# Designing a nanobody against a DUF3297 protein

The target is a DUF3297 domain-containing protein from unclassified Betaproteobacteria.

Target sequence: MTTERPPLPDRLSIDPKSPHYIEAIFEHDIGIHFNGKVRSDVSEYCVSEAWVMVPAGRALDRRGNPLLIKLKGKVEAFYIDR

Starting nanobody, numbered sequentially along the chain: EVQLVESGGGLVQTGGSLRLSCTASGSMFRLKNMGWYRQVPGTQYELVAGITSGGRTKYEDSVKGRFTISRDNAKNTLYLQMNSLKPEDTGMYYCAGKYYMSGSISWGQGTQVTVSS

All structures and binding effects here are computed estimates that only experiments could confirm.

## The CDR1 and CDR3 loops

What's the verdict on giving the binder lysine in place of Arg30 and arginine in place of Tyr100? Unfavorable: predicted binding is weaker. Neither the start nor this variant settles into a reliable pose, so contacts cannot say why. The start remains the running best.

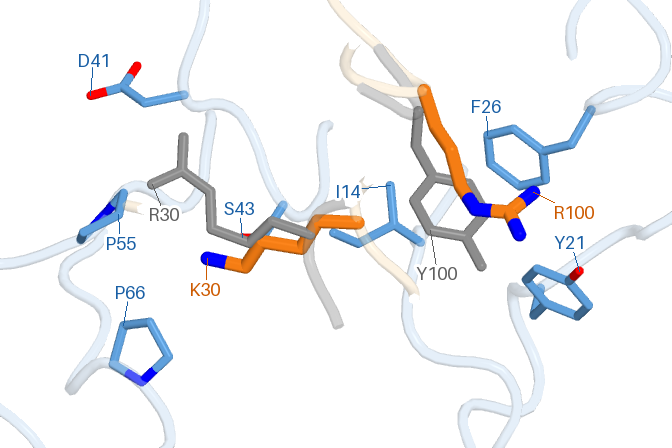
Arginine in place of Tyr100 and lysine in place of Arg30 near target Ile14, Phe26 and Asp41, with old side chains gray, new ones orange and target residues blue. Each close-up shows one of several predicted models, with close polar atoms joined by dashes; the discussion ignores those that don't recur across predictions.

If we introduce arginine in place of Gly26, glycine in place of Ser27, phenylalanine in place of Tyr99 and serine in place of Tyr100, should the binder improve? No, expect a decline. Its position on the target stays uncertain, leaving the loss unexplained.

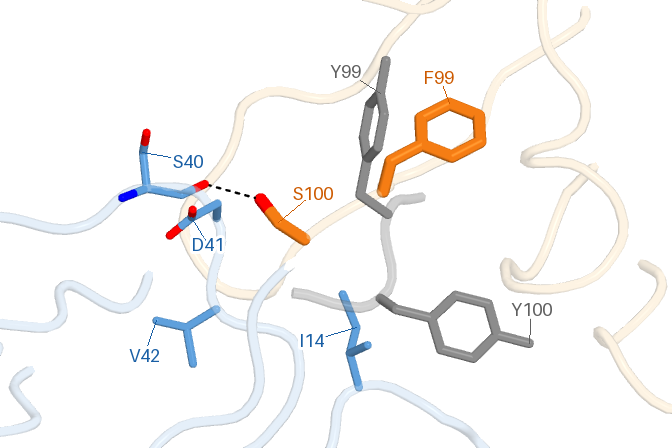
Serine in place of Tyr100 and phenylalanine in place of Tyr99 near target Ile14 and Ser40, with the old binder laid onto the new pose.

What follows from leucine in place of Arg30, histidine in place of Lys32, alanine in place of Tyr100 and phenylalanine in place of Met101? Reduced binding is predicted. Again there is no dependable interface to inspect.

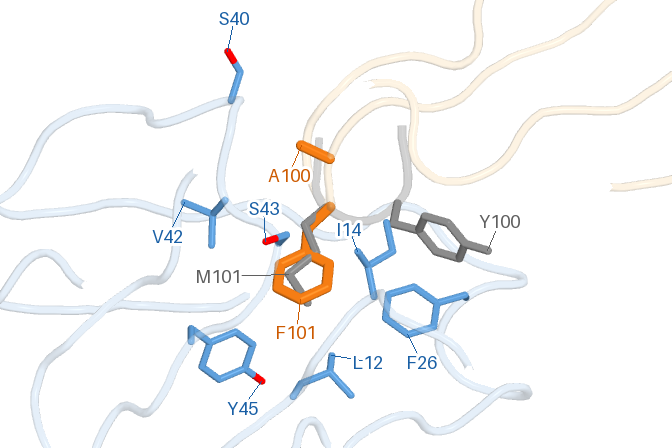
Phenylalanine in place of Met101 and alanine in place of Tyr100 near target Leu12, Phe26 and Tyr45.

Does binding get worse or better with aspartate in place of Gly26 and histidine in place of Tyr100? Worse, by prediction. The pose is still unresolved, and the start stays the running best.

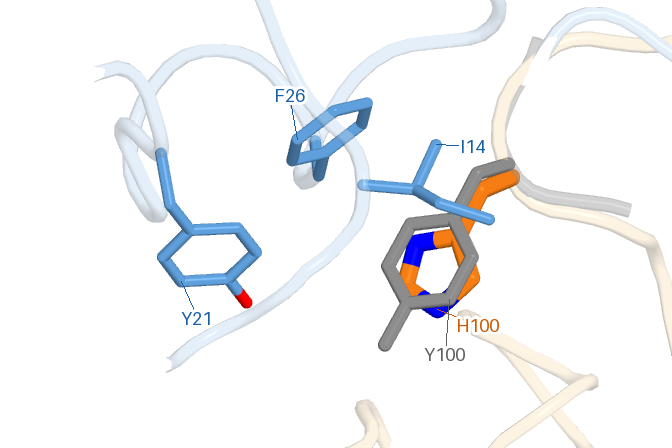
Histidine in place of Tyr100 near target Ile14, Tyr21 and Phe26.

Before tyrosine in place of Phe29 and tryptophan in place of Tyr100 go on an order sheet, do they hurt binding? No, they are predicted to help, and both enter the running best. A credible pose appears, with the binder's Trp100 resting against target Ile14, Tyr21 and Phe26, while its Tyr29 only grazes Ile14. The broad indole plausibly suits this hydrophobic, aromatic patch, though the round does not separate the two replacements.

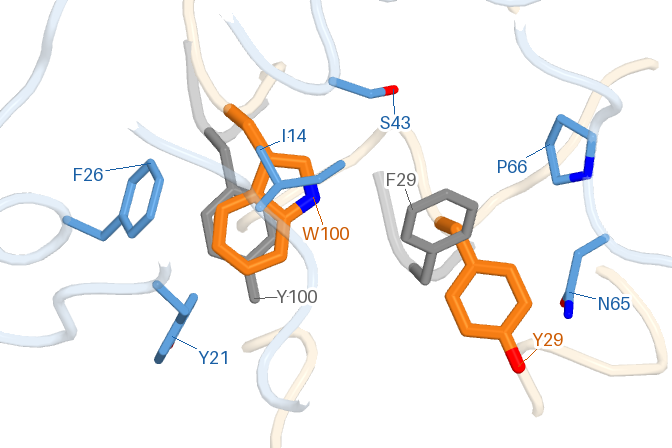
Tryptophan in place of Tyr100 and tyrosine in place of Phe29 near target Ile14, Tyr21, Phe26 and Pro66.

What's the verdict on serine in place of Trp100 with lysine in place of Met101? Very unfavorable: predicted binding is far weaker, and the pose is no longer reliable. In the running best, Met101 nestles among the target's Leu12, Ile14, Phe26, Ile30, Ile32, Val42 and Tyr45. Lysine would probably bury a charge in that greasy pocket, while serine is too small to cover the neighboring patch.

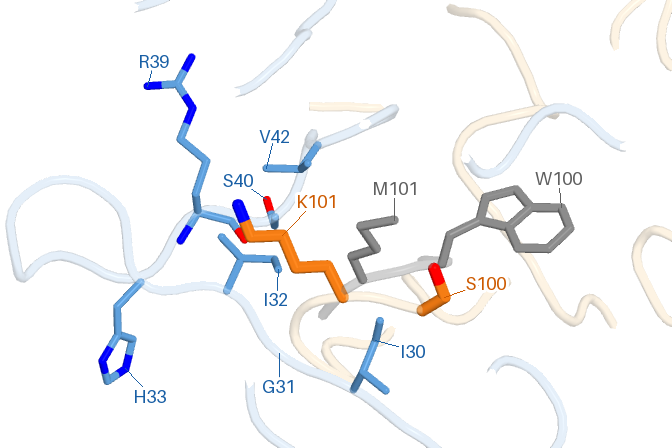
Lysine in place of Met101 and serine in place of Trp100 near target Ile30, Ile32 and Val42, with the variant laid onto the earlier pose.

## CDR1 and the target surface around Pro55

Should we expect improvement from asparagine in place of Ser27, leucine in place of Arg30, alanine in place of Gly54 and asparagine in place of Gly103? Yes, improvement is expected, and all four are carried forward. The binder's Asn27 trades serine's contact with target Pro66 for Pro55 and hydrogen-bonds to the Gly57 backbone. Leu30 keeps arginine's contact with Pro55 and adds Asp41. Asn103 leans on target Ile80, which glycine only brushed, while position 54 has no lasting contact either way.

Elsewhere, the binder's Tyr29 reaches target Pro66 and its Tyr99 reaches Ser40, although its Lys32 loses a salt bridge to target Asp29 and a hydrogen bond to the His28 backbone. Broader packing may outweigh those losses, but no single replacement can take the credit.

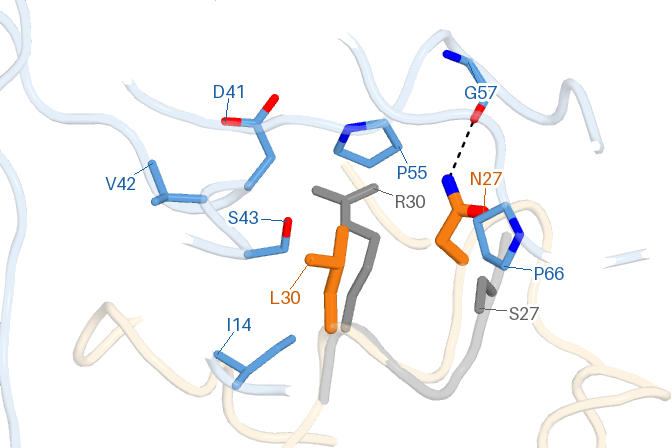
Leucine in place of Arg30 and asparagine in place of Ser27 near target Asp41, Pro55 and Gly57.

What comes of histidine in place of Tyr29 and isoleucine in place of Leu30? Enhanced binding is predicted, making this the running best. Histidine gives up target Ile14 and Leu68, keeps Pro66 and gains Pro55. Isoleucine adds target Ser43 to leucine's Asp41 and Pro55, perhaps because branching near the backbone fits this surface more closely. New hydrogen bonds also join the backbone of binder Ala24 to target Arg58, and the backbones of binder Asn27 and target Gly57.

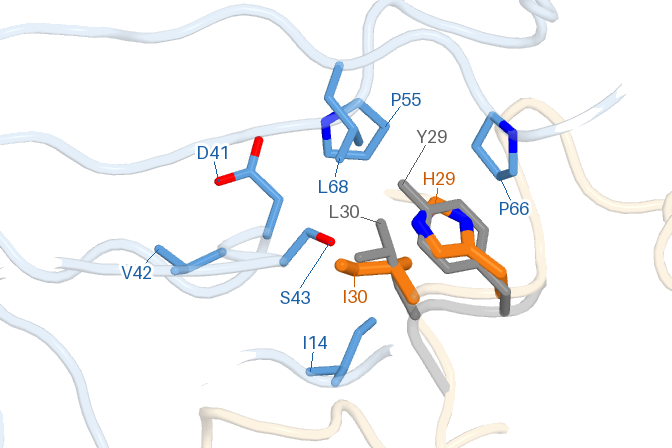
Isoleucine in place of Leu30 and histidine in place of Tyr29 near target Ser43, Pro55 and Pro66.

Is binding worse or better with aspartate in place of Asn27 and tryptophan in place of Tyr99? Far worse, by prediction, and no trustworthy pose remains. In the running best, Asn27 hydrogen-bonds to the backbone of target Gly57 and Ala59. Aspartate has a similar shape, but its charged side chain cannot donate a hydrogen bond. Tryptophan may also crowd target Ser40, where the binder's tyrosine rests.

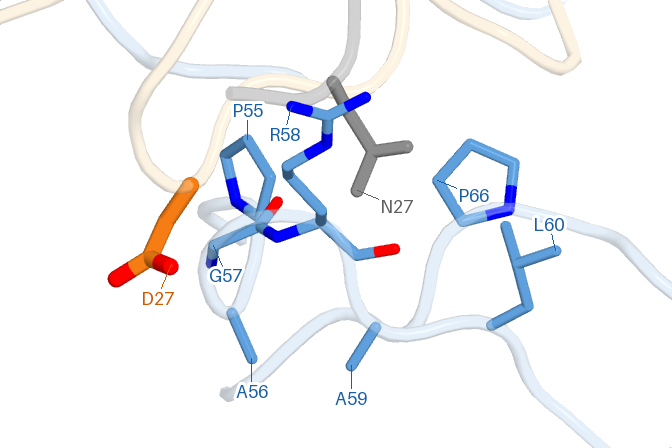
Aspartate in place of Asn27 near target Gly57, Arg58 and Ala59, with the variant laid onto the earlier pose.

Would it hurt to order leucine in place of Asn27, leucine in place of His29, valine in place of Met101 and histidine in place of Asn103? Yes, predicted binding suffers badly, and the pose becomes uncertain. Leucine cannot make the side-chain hydrogen bonds of Asn27, and valine is probably too short to fill methionine's pocket. The other replacements alter the contacts with target Pro55, Pro66 and Ile80, so the blame cannot be assigned.

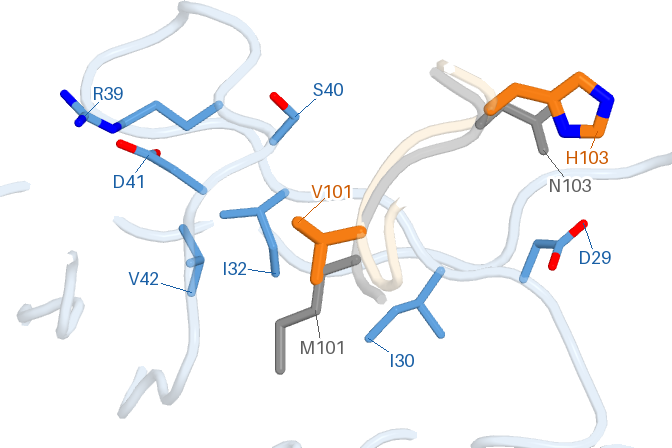
Valine in place of Met101 and histidine in place of Asn103 near target Asp29, Ile30, Ile32 and Val42.

What's the verdict on histidine in place of Asn27 with phenylalanine in place of Lys32? Strongly unfavorable: much weaker binding is predicted, with no settled pose. In the running best, the binder's Lys32 hydrogen-bonds to the backbone of target Phe26, which a phenyl ring cannot do. Histidine may also be too bulky for asparagine's spot beside target Gly57.

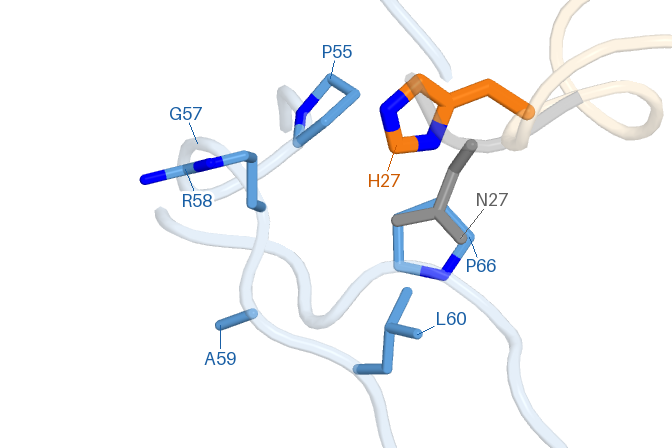
Histidine in place of Asn27 near target Gly57, Arg58 and Pro66.

## Around the target's Asp29 and Asp41

If we introduce glutamate in place of Gly26 and threonine in place of Asn103, should the binder improve? No, expect no meaningful change, so neither is kept. Threonine holds on to target Ile80 and adds Asp29, while the binder's Ser102 and Ser104 gain hydrogen bonds to target Ser40. Glutamate rests on target Gly57, which glycine only skimmed, but brings its negative charge close to Asp41. The gains and the repulsion may cancel.

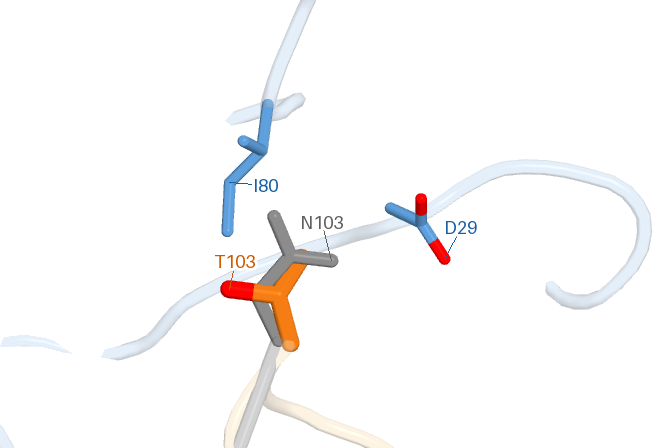
Threonine in place of Asn103 near target Asp29 and Ile80.

What results from arginine in place of Gly26, arginine in place of Ile30, serine in place of Lys98 and glutamate in place of Tyr99? Sharply reduced binding is predicted, and the pose is in doubt. Serine cannot keep the salt bridge from binder Lys98 to target Asp29. Glutamate would put a negative charge by target Ser40, next to acidic Asp41, and arginine may disturb isoleucine's fit against Ser43 and Pro55. Any of these could contribute.

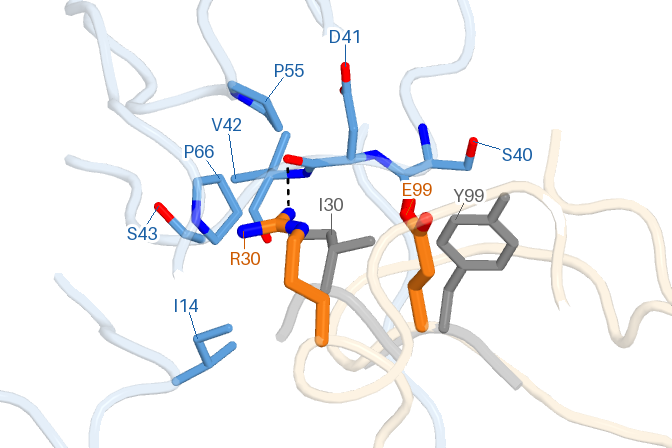
Arginine in place of Ile30 and glutamate in place of Tyr99 near target Ser40, Asp41 and Pro55.

## The loops beside the target's Ile14

Does binding get worse or better with serine in place of Asn27 and tyrosine in place of His29? Better, by prediction, and this becomes the running best. Serine gives up asparagine's hydrogen bonds and simply touches target Pro55, so those bonds are not essential. Tyrosine lets go of Pro55 but spreads across target Ile14, Ser43, Pro66 and Leu68, and the binder's Asn103 now meets target Asp29.

Both replacements restore earlier residues, this time alongside the binder's Ile30. The earlier gain with histidine may therefore owe more to isoleucine, or positions 27 and 29 may work as a pair.

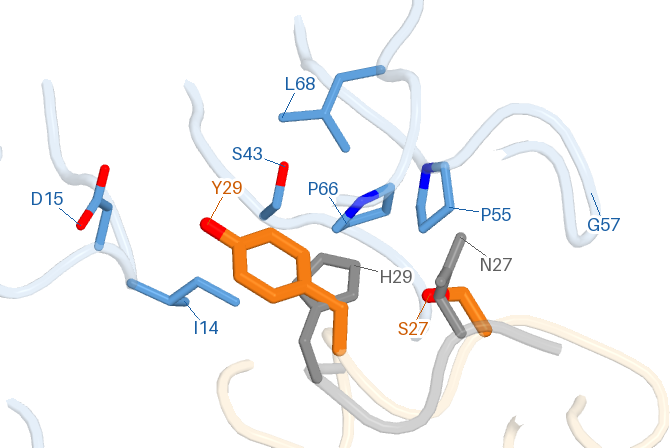
Serine in place of Asn27 and tyrosine in place of His29 near target Ile14, Pro55, Pro66 and Leu68.

Would ordering threonine in place of Ser27, glutamate in place of Tyr29, methionine in place of Ser102 and histidine in place of Asn103 hurt binding? Yes, it is predicted to suffer greatly. Some contacts are added: threonine reaches target Pro66, methionine reaches Val38, and histidine hydrogen-bonds to Asp29. Glutamate, however, keeps only Pro66 of tyrosine's partners, and the binder's Ile30 slips off target Ser43. Trading a ring for a charge on this largely nonpolar surface is a likely cost.

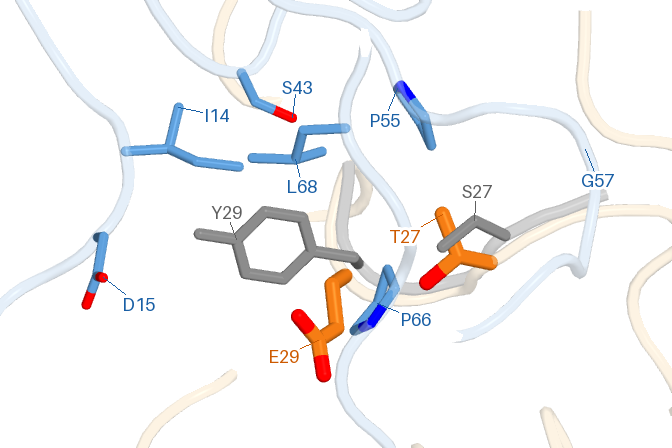
Glutamate in place of Tyr29 and threonine in place of Ser27 near target Ile14, Pro66 and Leu68.

What's the verdict on arginine in place of Tyr29 and tyrosine in place of Trp100? Unfavorable: weaker binding is predicted. Like glutamate, arginine holds only target Pro66, suggesting that neither charge substitutes for a ring. Tyrosine at 100 keeps target Ile14 and Phe26 but misses Tyr21, which the larger tryptophan reaches. The binder's Ile30 gains target Ile14 and loses Ser43.

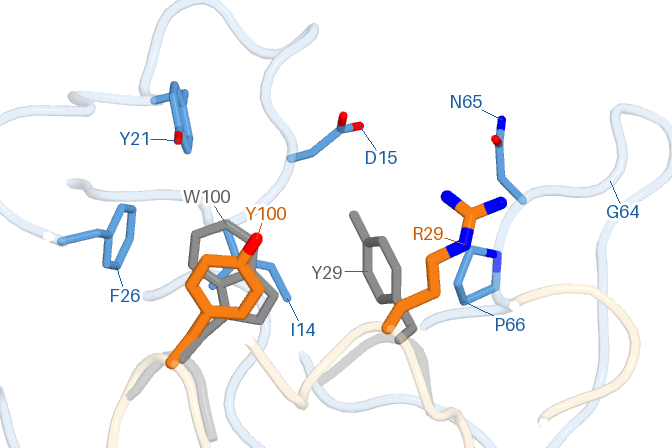
Arginine in place of Tyr29 and tyrosine in place of Trp100 near target Ile14, Tyr21, Phe26 and Pro66.

Should we expect improvement from aspartate in place of Met101 and asparagine in place of Ser102? No, expect a steep decline. Aspartate loses all of methionine's packing and the pose shifts, probably because a short, charged side chain cannot occupy that hydrophobic pocket. The backbone hydrogen bond to target Ile30 passes from binder position 102 to 101, asparagine meets target Asp29 instead of Ser40, and Trp100 leaves target Tyr21. New salt bridges, from binder Lys32 to target Asp29 and binder Arg56 to target Glu23, evidently do not compensate.

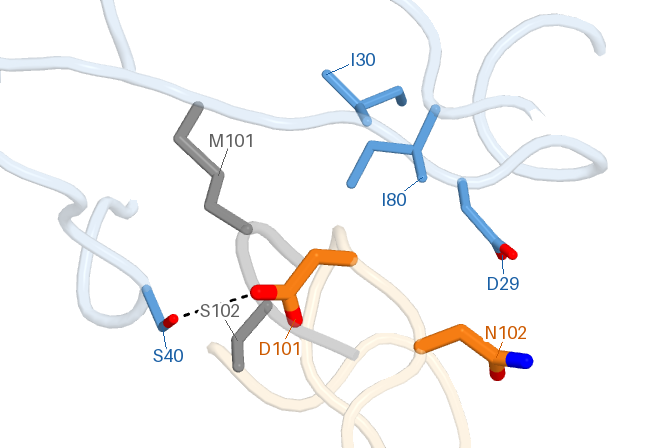
Aspartate in place of Met101 and asparagine in place of Ser102 near target Asp29, Ile30 and Ser40, with the old binder laid onto the new pose.

## The whole interface

The overall best comes from the round that restores Ser27 and Tyr29. It differs from the start by Tyr29, Ile30, Ala54, Trp100 and Asn103, and is predicted to bind far better, with a confidently modelled interface.

Its sequence: EVQLVESGGGLVQTGGSLRLSCTASGSMYILKNMGWYRQVPGTQYELVAGITSAGRTKYEDSVKGRFTISRDNAKNTLYLQMNSLKPEDTGMYYCAGKYWMSNSISWGQGTQVTVSS

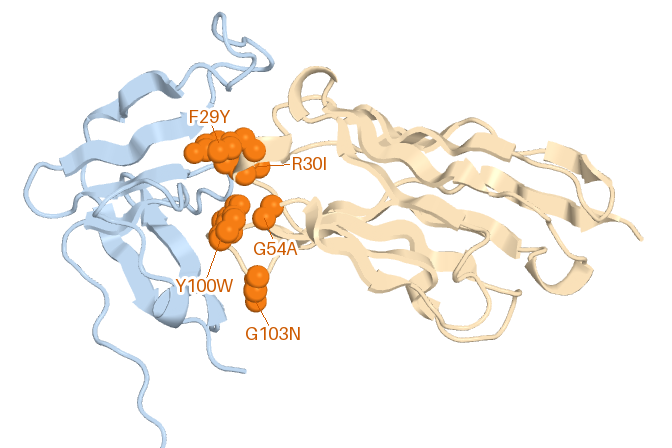
The whole final complex, with the target pale blue, the binder pale orange and side chains that differ from the start as orange spheres.

The predictions favor a hydrophobic core in CDR3: a long, nonpolar methionine at 101 for the pocket lined by target Leu12, Phe26, Ile32 and Tyr45, and a broad tryptophan at 100 spanning Ile14, Tyr21 and Phe26. In CDR1 they favor a ring at 29, preferably tyrosine, against target Pro66 and Leu68, isoleucine at 30 against Ser43 and Pro55, and a small, neutral serine or asparagine at 27.

Around this core, the favored binder keeps Lys98 paired with target Asp29, Lys32 bonded to the target Phe26 backbone, Tyr99 and Ser102 against target Ser40, and a modest polar residue at 103 beside Ile80. Its Ser102 backbone bonds to that of target Ile30, and its framework Ala24 and Lys75 backbones bond to target Arg58.

Although each was tried only alongside other replacements, the predictions argue against charges at 29 or 101, smaller side chains at 100 or 101, and bulky or acidic residues at 27. Extra polar contacts at the rim do not appear to repay lost packing in the core.